# Mutational analysis of a minibinder against a DUF7344 protein

The target was a DUF7344 domain-containing protein from Halalkalicoccus, possibly a single domain of the full protein.

Target sequence: MGTKTGSSTPAATEEAPSDLDIALRTLAKPQRRFVLERMCEHGGPIDATDLAAAIAAADSDGAAIEDSDRVLRSLRHIHLPKLTDAGLIEYDRVNETATPTEMGTQVLTSLAESLR

Starting minibinder sequence: SSERERLIREFRRLQRIFKEAKERGDRNRAESALYEILAVFYEYLKRFGGPPPEERLKELFSRPPEDIEAFMEQ

Computed backbone of the complex, before any changes:
């Protein structure tokens, strides 16, 4: 009966070191906060096209939100890549669907509750 | 050391922006500044492993946002 295999345990293999500072800076832009909020409200993987349509339909902040096509280009070229790089979402390129990560949901909801 | 100083300067700049935005009622700008203030705080903790250089930073991140105005006025 072998003793524990503790010597084989890598000491610093944390599955997602906290990049919370990067995530917070990424969410300093109101447009990206709005994008992540819509994804969290959806409750599951959302197509980039459907996300763009939801954003175009819900101009809640006085930002100039144009038609769905223009929003989709911004999502694909700017916001989804930045949110992905910050660890706030996961993006499935094959299906073109996006999902918030646990960190993305926690940051947004915790700080929103603190801000009211 | 120069990274520590950069983070402290960035924090002080963001505190001014937050205070000014709050005074103007500019909610989007105040919220954005707050996100950046918290980002600076967590970057500081990540790099240096200790409390922020000022006790006010520690207090800021441990209490509700409505208390931030009082904290920032000190």
């Amino acid at each position: 009966m072998g003793t524990k295999t503790g010597s084989s345990t890598p000491a610093a293999t944390e599955e997602a070191p906290s990049d919370l500072d990067i995530a917070l800076r990424t969410l300093a832009k109101p447009q990206r906060r709005f994008v992540l909020e819509r994804m969290c409200e959806h409750g599951g993987p959302i197509d980039a096209t459907d996300l763009a349509a939801a954003i175009a339909a819900a101009d809640s902040d006085g930002a100039a939100i144009e038609d769905s096509d223009r929003v989709l280009r911004s999502l694909r070229h700017i916001h989804l890549p930045k949110l992905t790089d910050a660890g706030l979402i996961e993006y499935d390129r094959v299906n073109e669907t996006a999902t918030p990560t646990e960190m993305g949901t926690q940051v947004l909801t915790s700080l929103a509750e603190s801000l009211r | 050391s120069s990274e520590r100083e950069r983070l402290i300067r960035e924090f002080r700049r963001l505190q001014r922006i937050f205070k000014e935005a709050k005074e103007r009622g500019d909610r989007n700008r105040a919220e954005s500044a707050l996100y950046e203030i918290l980002a600076v705080f967590y970057e500081y903790l990540k790099r240096f492993g200790g409390p922020p250089p000022e006790e006010r930073l520690k207090e800021l991140f441990s209490r509700p946002p409505e208390d931030i105005e009082a904290f920032m006025e000190q």

Every structure described here, and every gain, loss or lack of change in binding, is a computational estimate rather than a measurement.

(1) The first mutant combined N28D, V40I and Y42H, and its predicted binding was greatly reduced relative to the starting design. All three mutations lay in the binder's helix 2. Tyr42 had rested against the target's Leu20, Asp21 and Leu24; the smaller histidine hydrogen-bonded to Asp21 and reached Pro17, but lost Leu24. Asp28 stayed beside the target's Pro30 and added a backbone hydrogen bond to Arg33, while Ile40 lost valine's faint contact with Arg25. The binder also shifted position. Poorer coverage of the leucines may have contributed, although no mutation was tested separately.

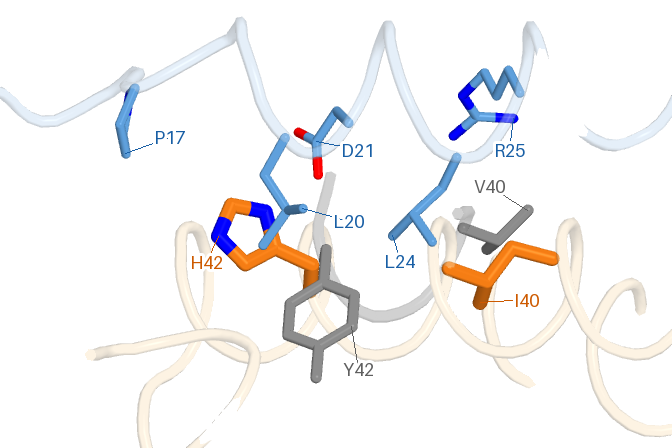
Y42H and V40I near the target's Pro17, Leu20, Asp21, Leu24 and Arg25, with old side chains in gray, new ones in orange and target residues in blue. Dashes in these pictures mark polar contacts in a single prediction; the description keeps to bonds found in a majority of the models.

(2) K46H reduced predicted binding. Lys46, in the binder's helix 2, had formed salt bridges with the target's Asp19 and Asp21, whereas histidine only grazed Pro17. Being shorter and mostly uncharged, it was probably a poor partner for this acidic patch. The starting design remained the running best.

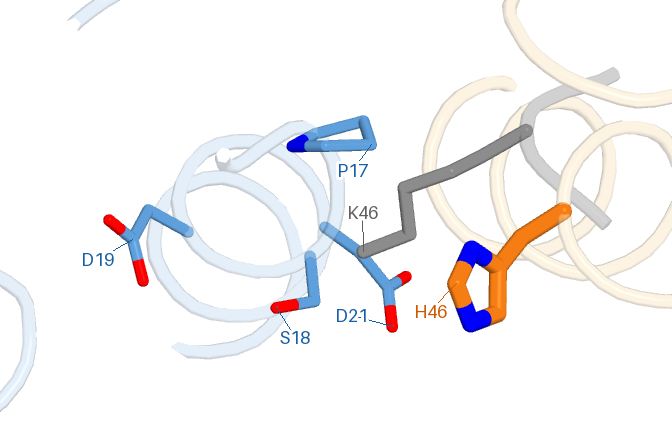
K46H beside the target's Pro17, Ser18, Asp19 and Asp21.

(3) With Y42F and K46A together, predicted binding was sharply reduced. Phe42 preserved the tyrosine's contacts with the target's Leu20, Asp21 and Leu24, but Ala46 could not reach the aspartates, and the binder moved on the target. The missing salt bridges were a plausible cause, as in mutant 2, though an effect of removing the tyrosine hydroxyl could not be excluded.

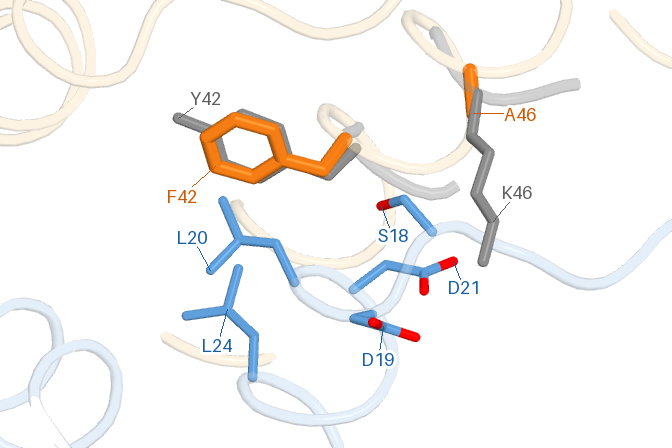
Y42F and K46A with the target's Asp19, Leu20, Asp21 and Leu24.

(4) N28Y, E31D and E66M produced a large reduction in predicted binding. The complex could not be modelled reliably, so the new contacts were unknown. In the running best, Asn28 lay against the target's Pro30, Glu31 formed a salt bridge with Arg33 and touched Leu115, and Glu66 in helix 4 had no lasting partner on the target. A bulky ring at 28 or a shortened acid at 31 might have disturbed this end of helix 2.

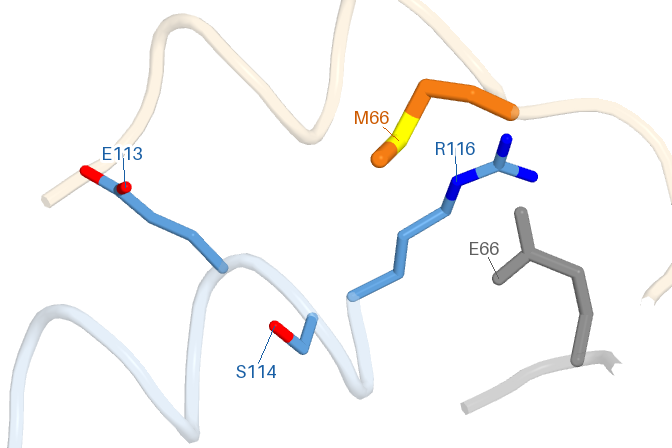
E66M, overlaid on the earlier design's pose, near the target's Glu113, Ser114 and Arg116.

(5) The pair E36L and K58F improved predicted binding. In the binder's helix 2, Leu36 kept the glutamate's contact with the target's Ala28 and added Arg25. In helix 3, where Lys58 had made no persistent contact, Phe58 settled against the target's Gln106 and Val107. The binder's Phe61 also came to rest on the target's Leu24. Both mutations exchanged a charge for a hydrophobic group and probably enlarged the buried surface, but their shares could not be separated. Both were carried forward in the new running best.

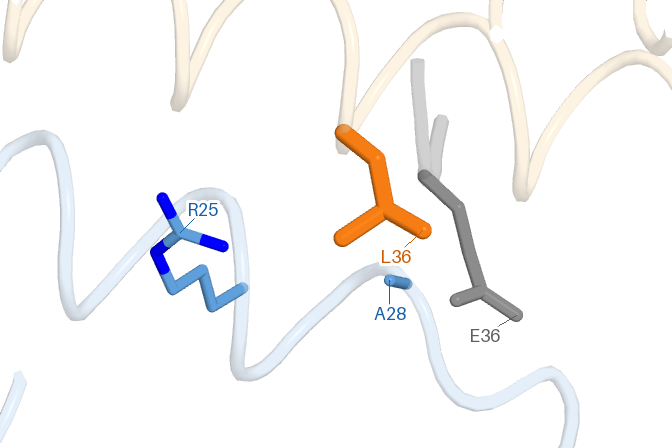
E36L next to the target's Arg25 and Ala28.

(6) Predicted binding was improved again by N28D, P52M and E54R. Asp28 made the same contacts that asparagine made in the running best, lying against the target's Pro30 and hydrogen-bonding through its backbone to Arg33. Met52, in a loop, stayed off the target as proline had. Arg54 in helix 3 brushed the target's Gln106 as well as Met103, while Leu36 lost Arg25. These small differences did not clearly explain the gain. All three mutations were kept, including N28D, which was evidently tolerated here despite the result for mutant 1.

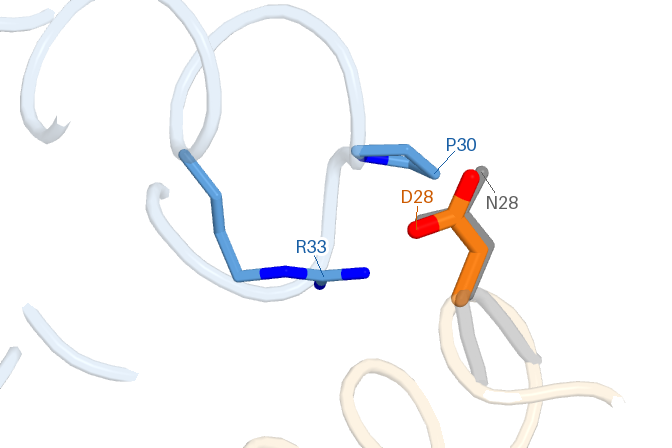
N28D beside the target's Pro30 and Arg33.

(7) Under F61Y, predicted binding was reduced. In the binder's helix 3, both rings lay against the target's Leu20 and Leu24, and the mutant added a hydrogen bond from the backbone of residue 61 to the target's Ser114. The contacts alone did not account for the loss. One possibility was the cost of placing a polar hydroxyl in hydrophobic surroundings. Phe61 was retained.

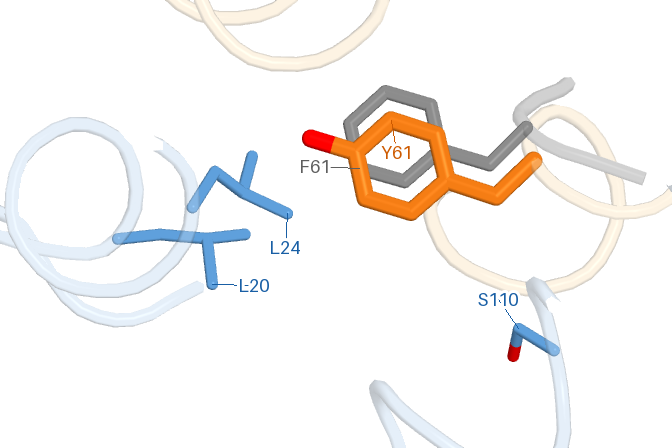
F61Y with the target's Leu20, Leu24 and Ser110.

(8) The single mutation L14K improved predicted binding. Neither leucine nor lysine at this position in the binder's helix 1 had a stable contact with the target, so the interface offered no explanation. An indirect effect on the binder's fold or charge was possible. Lys14 became part of the running best.

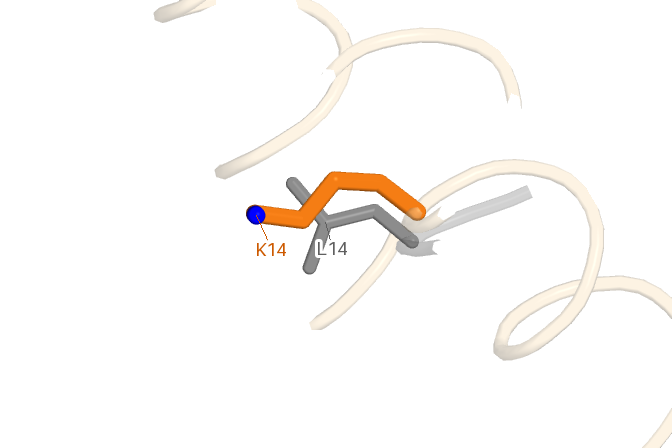
L14K, with no target residue near enough to be drawn.

(9) A mutant carrying A39E, F58S and S62Y showed greatly reduced predicted binding. No trustworthy arrangement of the two proteins emerged. Previously, the binder's Ala39 had fitted against the target's Leu24 and Arg25, Phe58 had covered Leu20, Gln106 and Val107, and the backbone of Ser62 had hydrogen-bonded to Ser114. Crowding at either small residue, or removal of the aromatic ring at 58, could have been responsible.

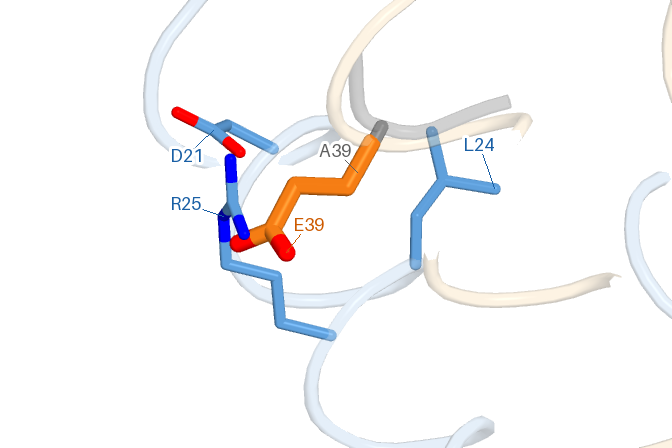
A39E, superimposed on the earlier design's pose, near the target's Asp21, Leu24 and Arg25.

(10) F18P, Y35F and A39H also reduced predicted binding by a wide margin. Phe18 in the binder's helix 1 had touched the target's Leu115; proline lost that contact and may have distorted the helix. Phe35 kept all of the tyrosine's partners on the target: Leu24, Leu27, Ala28, Arg33, Val107 and Leu111. His39 retained Leu24 and Arg25 and added a hydrogen bond to the target's Asp21, which did not rescue the combination. The proline was a reasonable suspect, but it was not isolated.

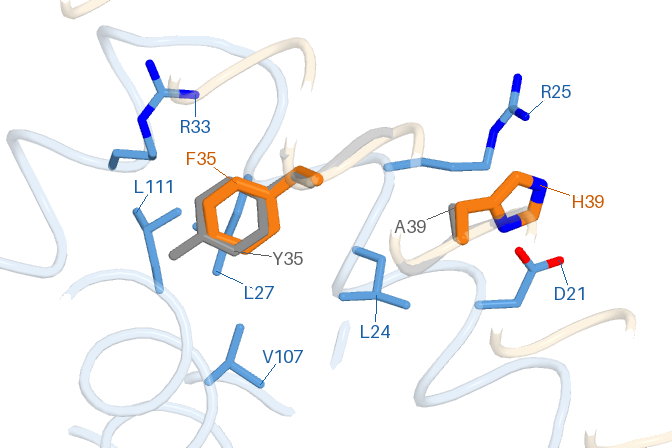
Y35F and A39H among the target's Asp21, Leu24, Arg25, Leu27, Arg33, Val107 and Leu111.

(11) E43Q left predicted binding essentially unchanged. By this stage Glu43, in the binder's helix 2, only skimmed the target's Arg25. Glutamine instead hydrogen-bonded to the target's Asp21, and the binder's Arg54 lost contact with Met103. Exchanging one peripheral polar interaction for another apparently mattered little, and the mutation was not kept.

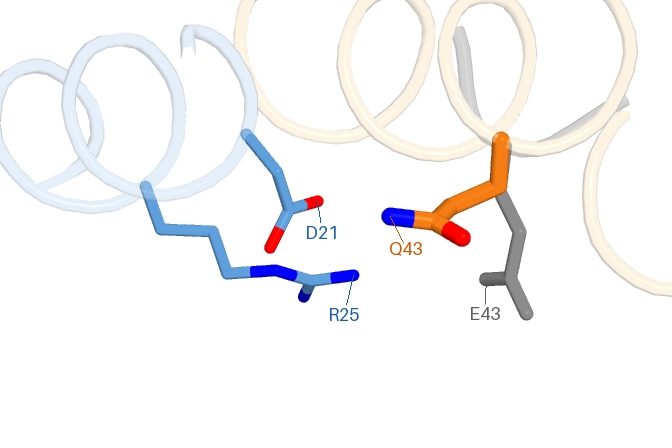
E43Q near the target's Asp21 and Arg25.

(12) Predicted binding was likewise about the same with R27M. Arginine and methionine, near the start of the binder's helix 2, each made only glancing contact with the target's Leu115. The position seemed too marginal for a hydrophobic side chain to help, and the running best kept Arg27.

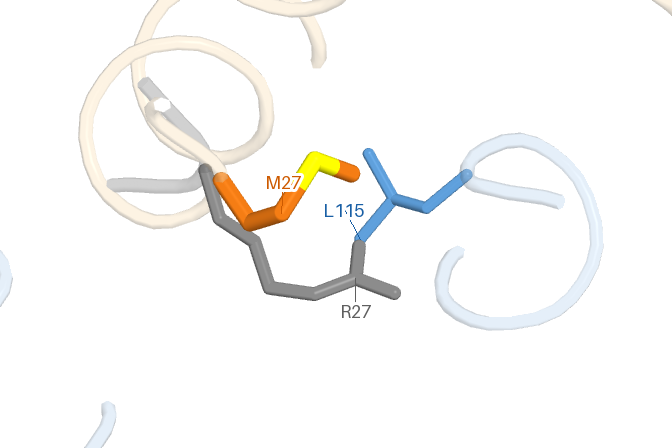
R27M near the target's Leu115.

(13) F61Y was tested again, now in the running best containing Lys14, and predicted binding was strongly reduced. As before, Tyr61 stayed against the target's Leu20 and Leu24 and made a backbone hydrogen bond to Ser114. Elsewhere, the binder's Leu38 gained contact with Leu111 and Arg54 lost Met103, changes that hardly explained so large a drop. The repeated loss supported the inference that this site disfavored a hydroxyl on the ring.

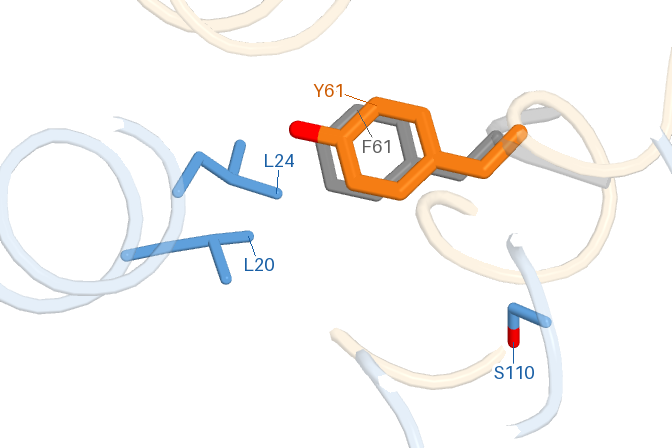
F61Y in the Lys14 design, with the target's Leu20, Leu24 and Ser110.

(14) With L38H, predicted binding was improved. Leu38, in the middle of the binder's helix 2, had contacted the target's Leu24. Histidine kept that contact, reached Leu111 and hydrogen-bonded to Ser114. The binder's Ser62 and Arg63 also made new backbone hydrogen bonds to Ser114, and Ser62 met Glu113, although Glu31 lost Leu115 and Tyr35 lost Val107. The imidazole probably suited this border between hydrophobic and polar surface because it could lie against leucines while giving its own polar group a partner. This mutant became the running best.

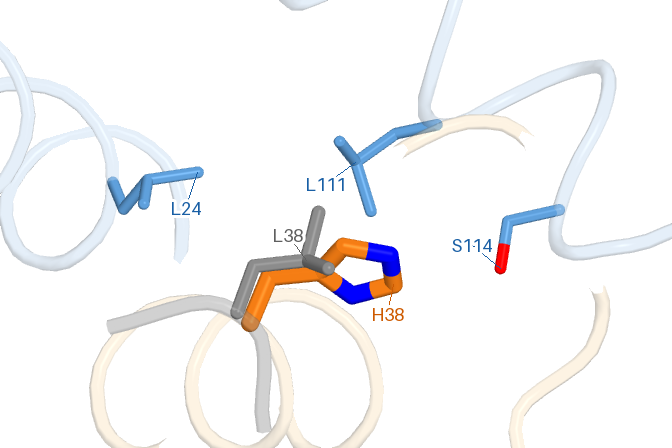
L38H with the target's Leu24, Leu111 and Ser114.

(15) L34K caused a steep reduction in predicted binding. Leu34, a turn earlier in the binder's helix 2, had nestled against the target's Leu111, Ser114 and Leu115. Lysine still touched both leucines and hydrogen-bonded to the backbone of Leu111 and Ser114. However, the binder's His38 lost its hydrogen bond to Ser114, and Glu31 lost its salt bridge with Arg33. A charge in this hydrophobic site probably cost more than the new bonds returned.

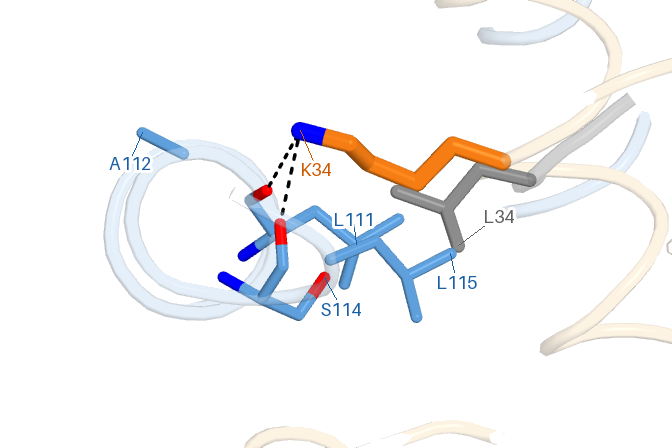
L34K among the target's Leu111, Ala112, Ser114 and Leu115.

(16) P65V gave no appreciable change in predicted binding. At the start of the binder's helix 4, proline and valine both lay at the fringe of the target's Ser114. The binder's Ser62 picked up a contact with the target's Ser110 without evident benefit, and Pro65 was retained.

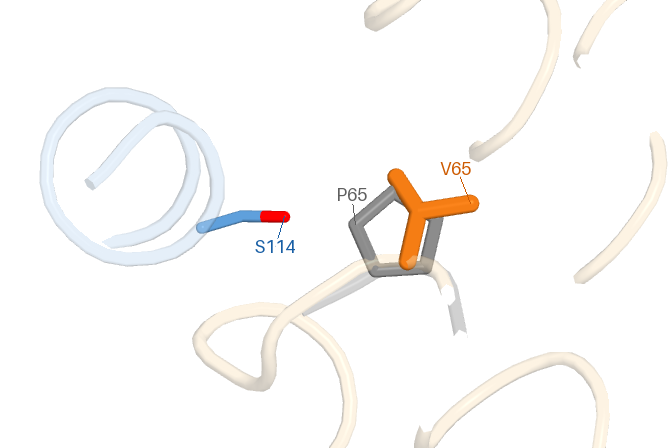
P65V near the target's Ser114.

(17) When Y35F, L36M and F61I were combined, predicted binding was much reduced. Phe35 again reproduced the tyrosine's contacts, and Met36 added the target's Arg25 to the existing contact with Ala28. Ile61 kept the target's Leu20 but exchanged Leu24 for Ser110, suggesting that it filled the space less well than phenylalanine. Y35F could not be cleared, however, since both mutants containing it had lost heavily.

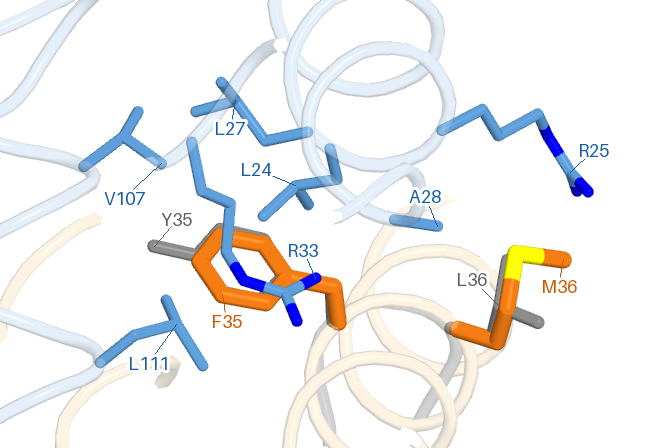
Y35F and L36M with the target's Leu24, Arg25, Leu27, Ala28, Arg33 and Leu111.

(18) L34V, F58V and P64I greatly reduced predicted binding. Val34 kept the target's Leu115 but no longer reached Leu111 or Ser114. Val58 gave up the phenylalanine's contacts with Leu20, Gln106 and Val107 and merely brushed Ser110. In the loop, Ile64 lost proline's slight contact with the target's Ser114, and nearby Ser62 lost its backbone-to-backbone hydrogen bond to that residue. Shrinking two hydrophobic side chains probably left the interface underfilled, although the individual effects were unresolved.

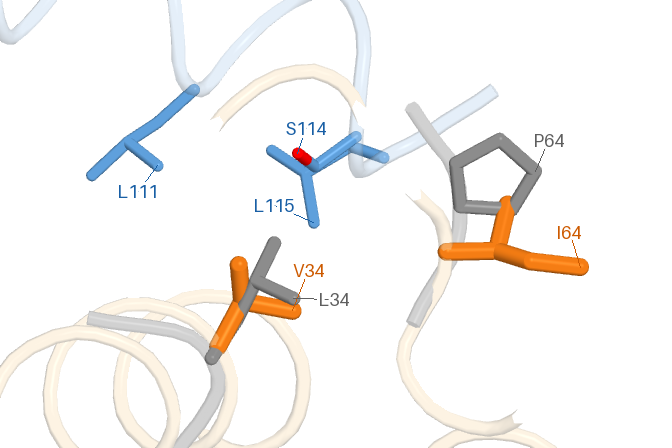
L34V and P64I near the target's Leu111, Ser114 and Leu115.

Mutant 14 was the best design overall, with a confidently modelled interface and predicted binding greatly improved over the start. It carried L14K, N28D, E36L, L38H, P52M, E54R and K58F.

Final minibinder sequence: SSERERLIREFRRKQRIFKEAKERGDRDRAESALYLIHAVFYEYLKRFGGPMPRERLFELFSRPPEDIEAFMEQ

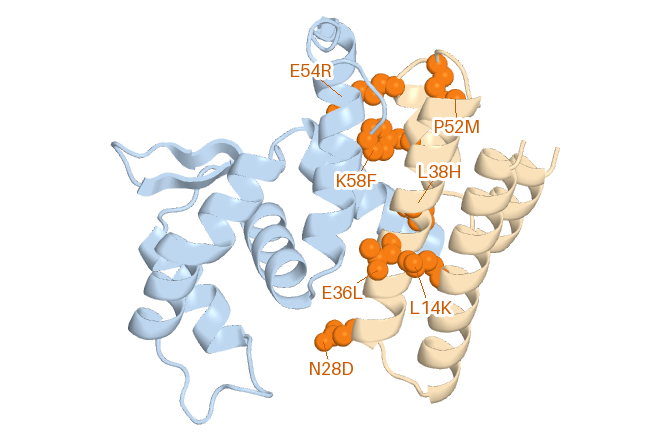
The final complex, with the target in pale blue, the binder in pale orange and the side chains that differ from the start as orange spheres.

For this target, the predictions favored a binder whose helices 2 and 3 covered the hydrophobic surface formed by the target's Leu20, Leu24, Leu27, Val107, Leu111 and Leu115. On the binder, this meant leucine at 34, aromatic rings at 35, 42, 58 and 61, leucine at 36 and 57, a small residue at 39, and Phe18 against the target's Leu115. Single mutations directly supported Leu34 and Phe61; the other preferences rested on combined mutations or modelled contacts.

Polar groups were favored where they had suitable partners. The clearest case was the binder's His38, which joined the backbones of Ser62 and Arg63 in bonding to the target's Ser114. At the edges, the binder's Asp28, Glu31 and Ser32 engaged Arg33, and Arg54 bonded to Gln106. Lysine was preferred at 46 in the starting design, although its salt bridges were absent from the final model. Lys14 helped without touching the target, while positions 27, 43 and 65 tolerated the substitutions tried.

The predictions argued against a charge at 34 and a hydroxyl on the ring at 61. Less directly, they disfavored smaller side chains at 34, 58 and 61, larger ones at 39, and proline within helix 1. An extra hydrogen bond was not enough by itself: the one that accompanied a gain in predicted binding from a single mutation came from a side chain that also extended the hydrophobic contact.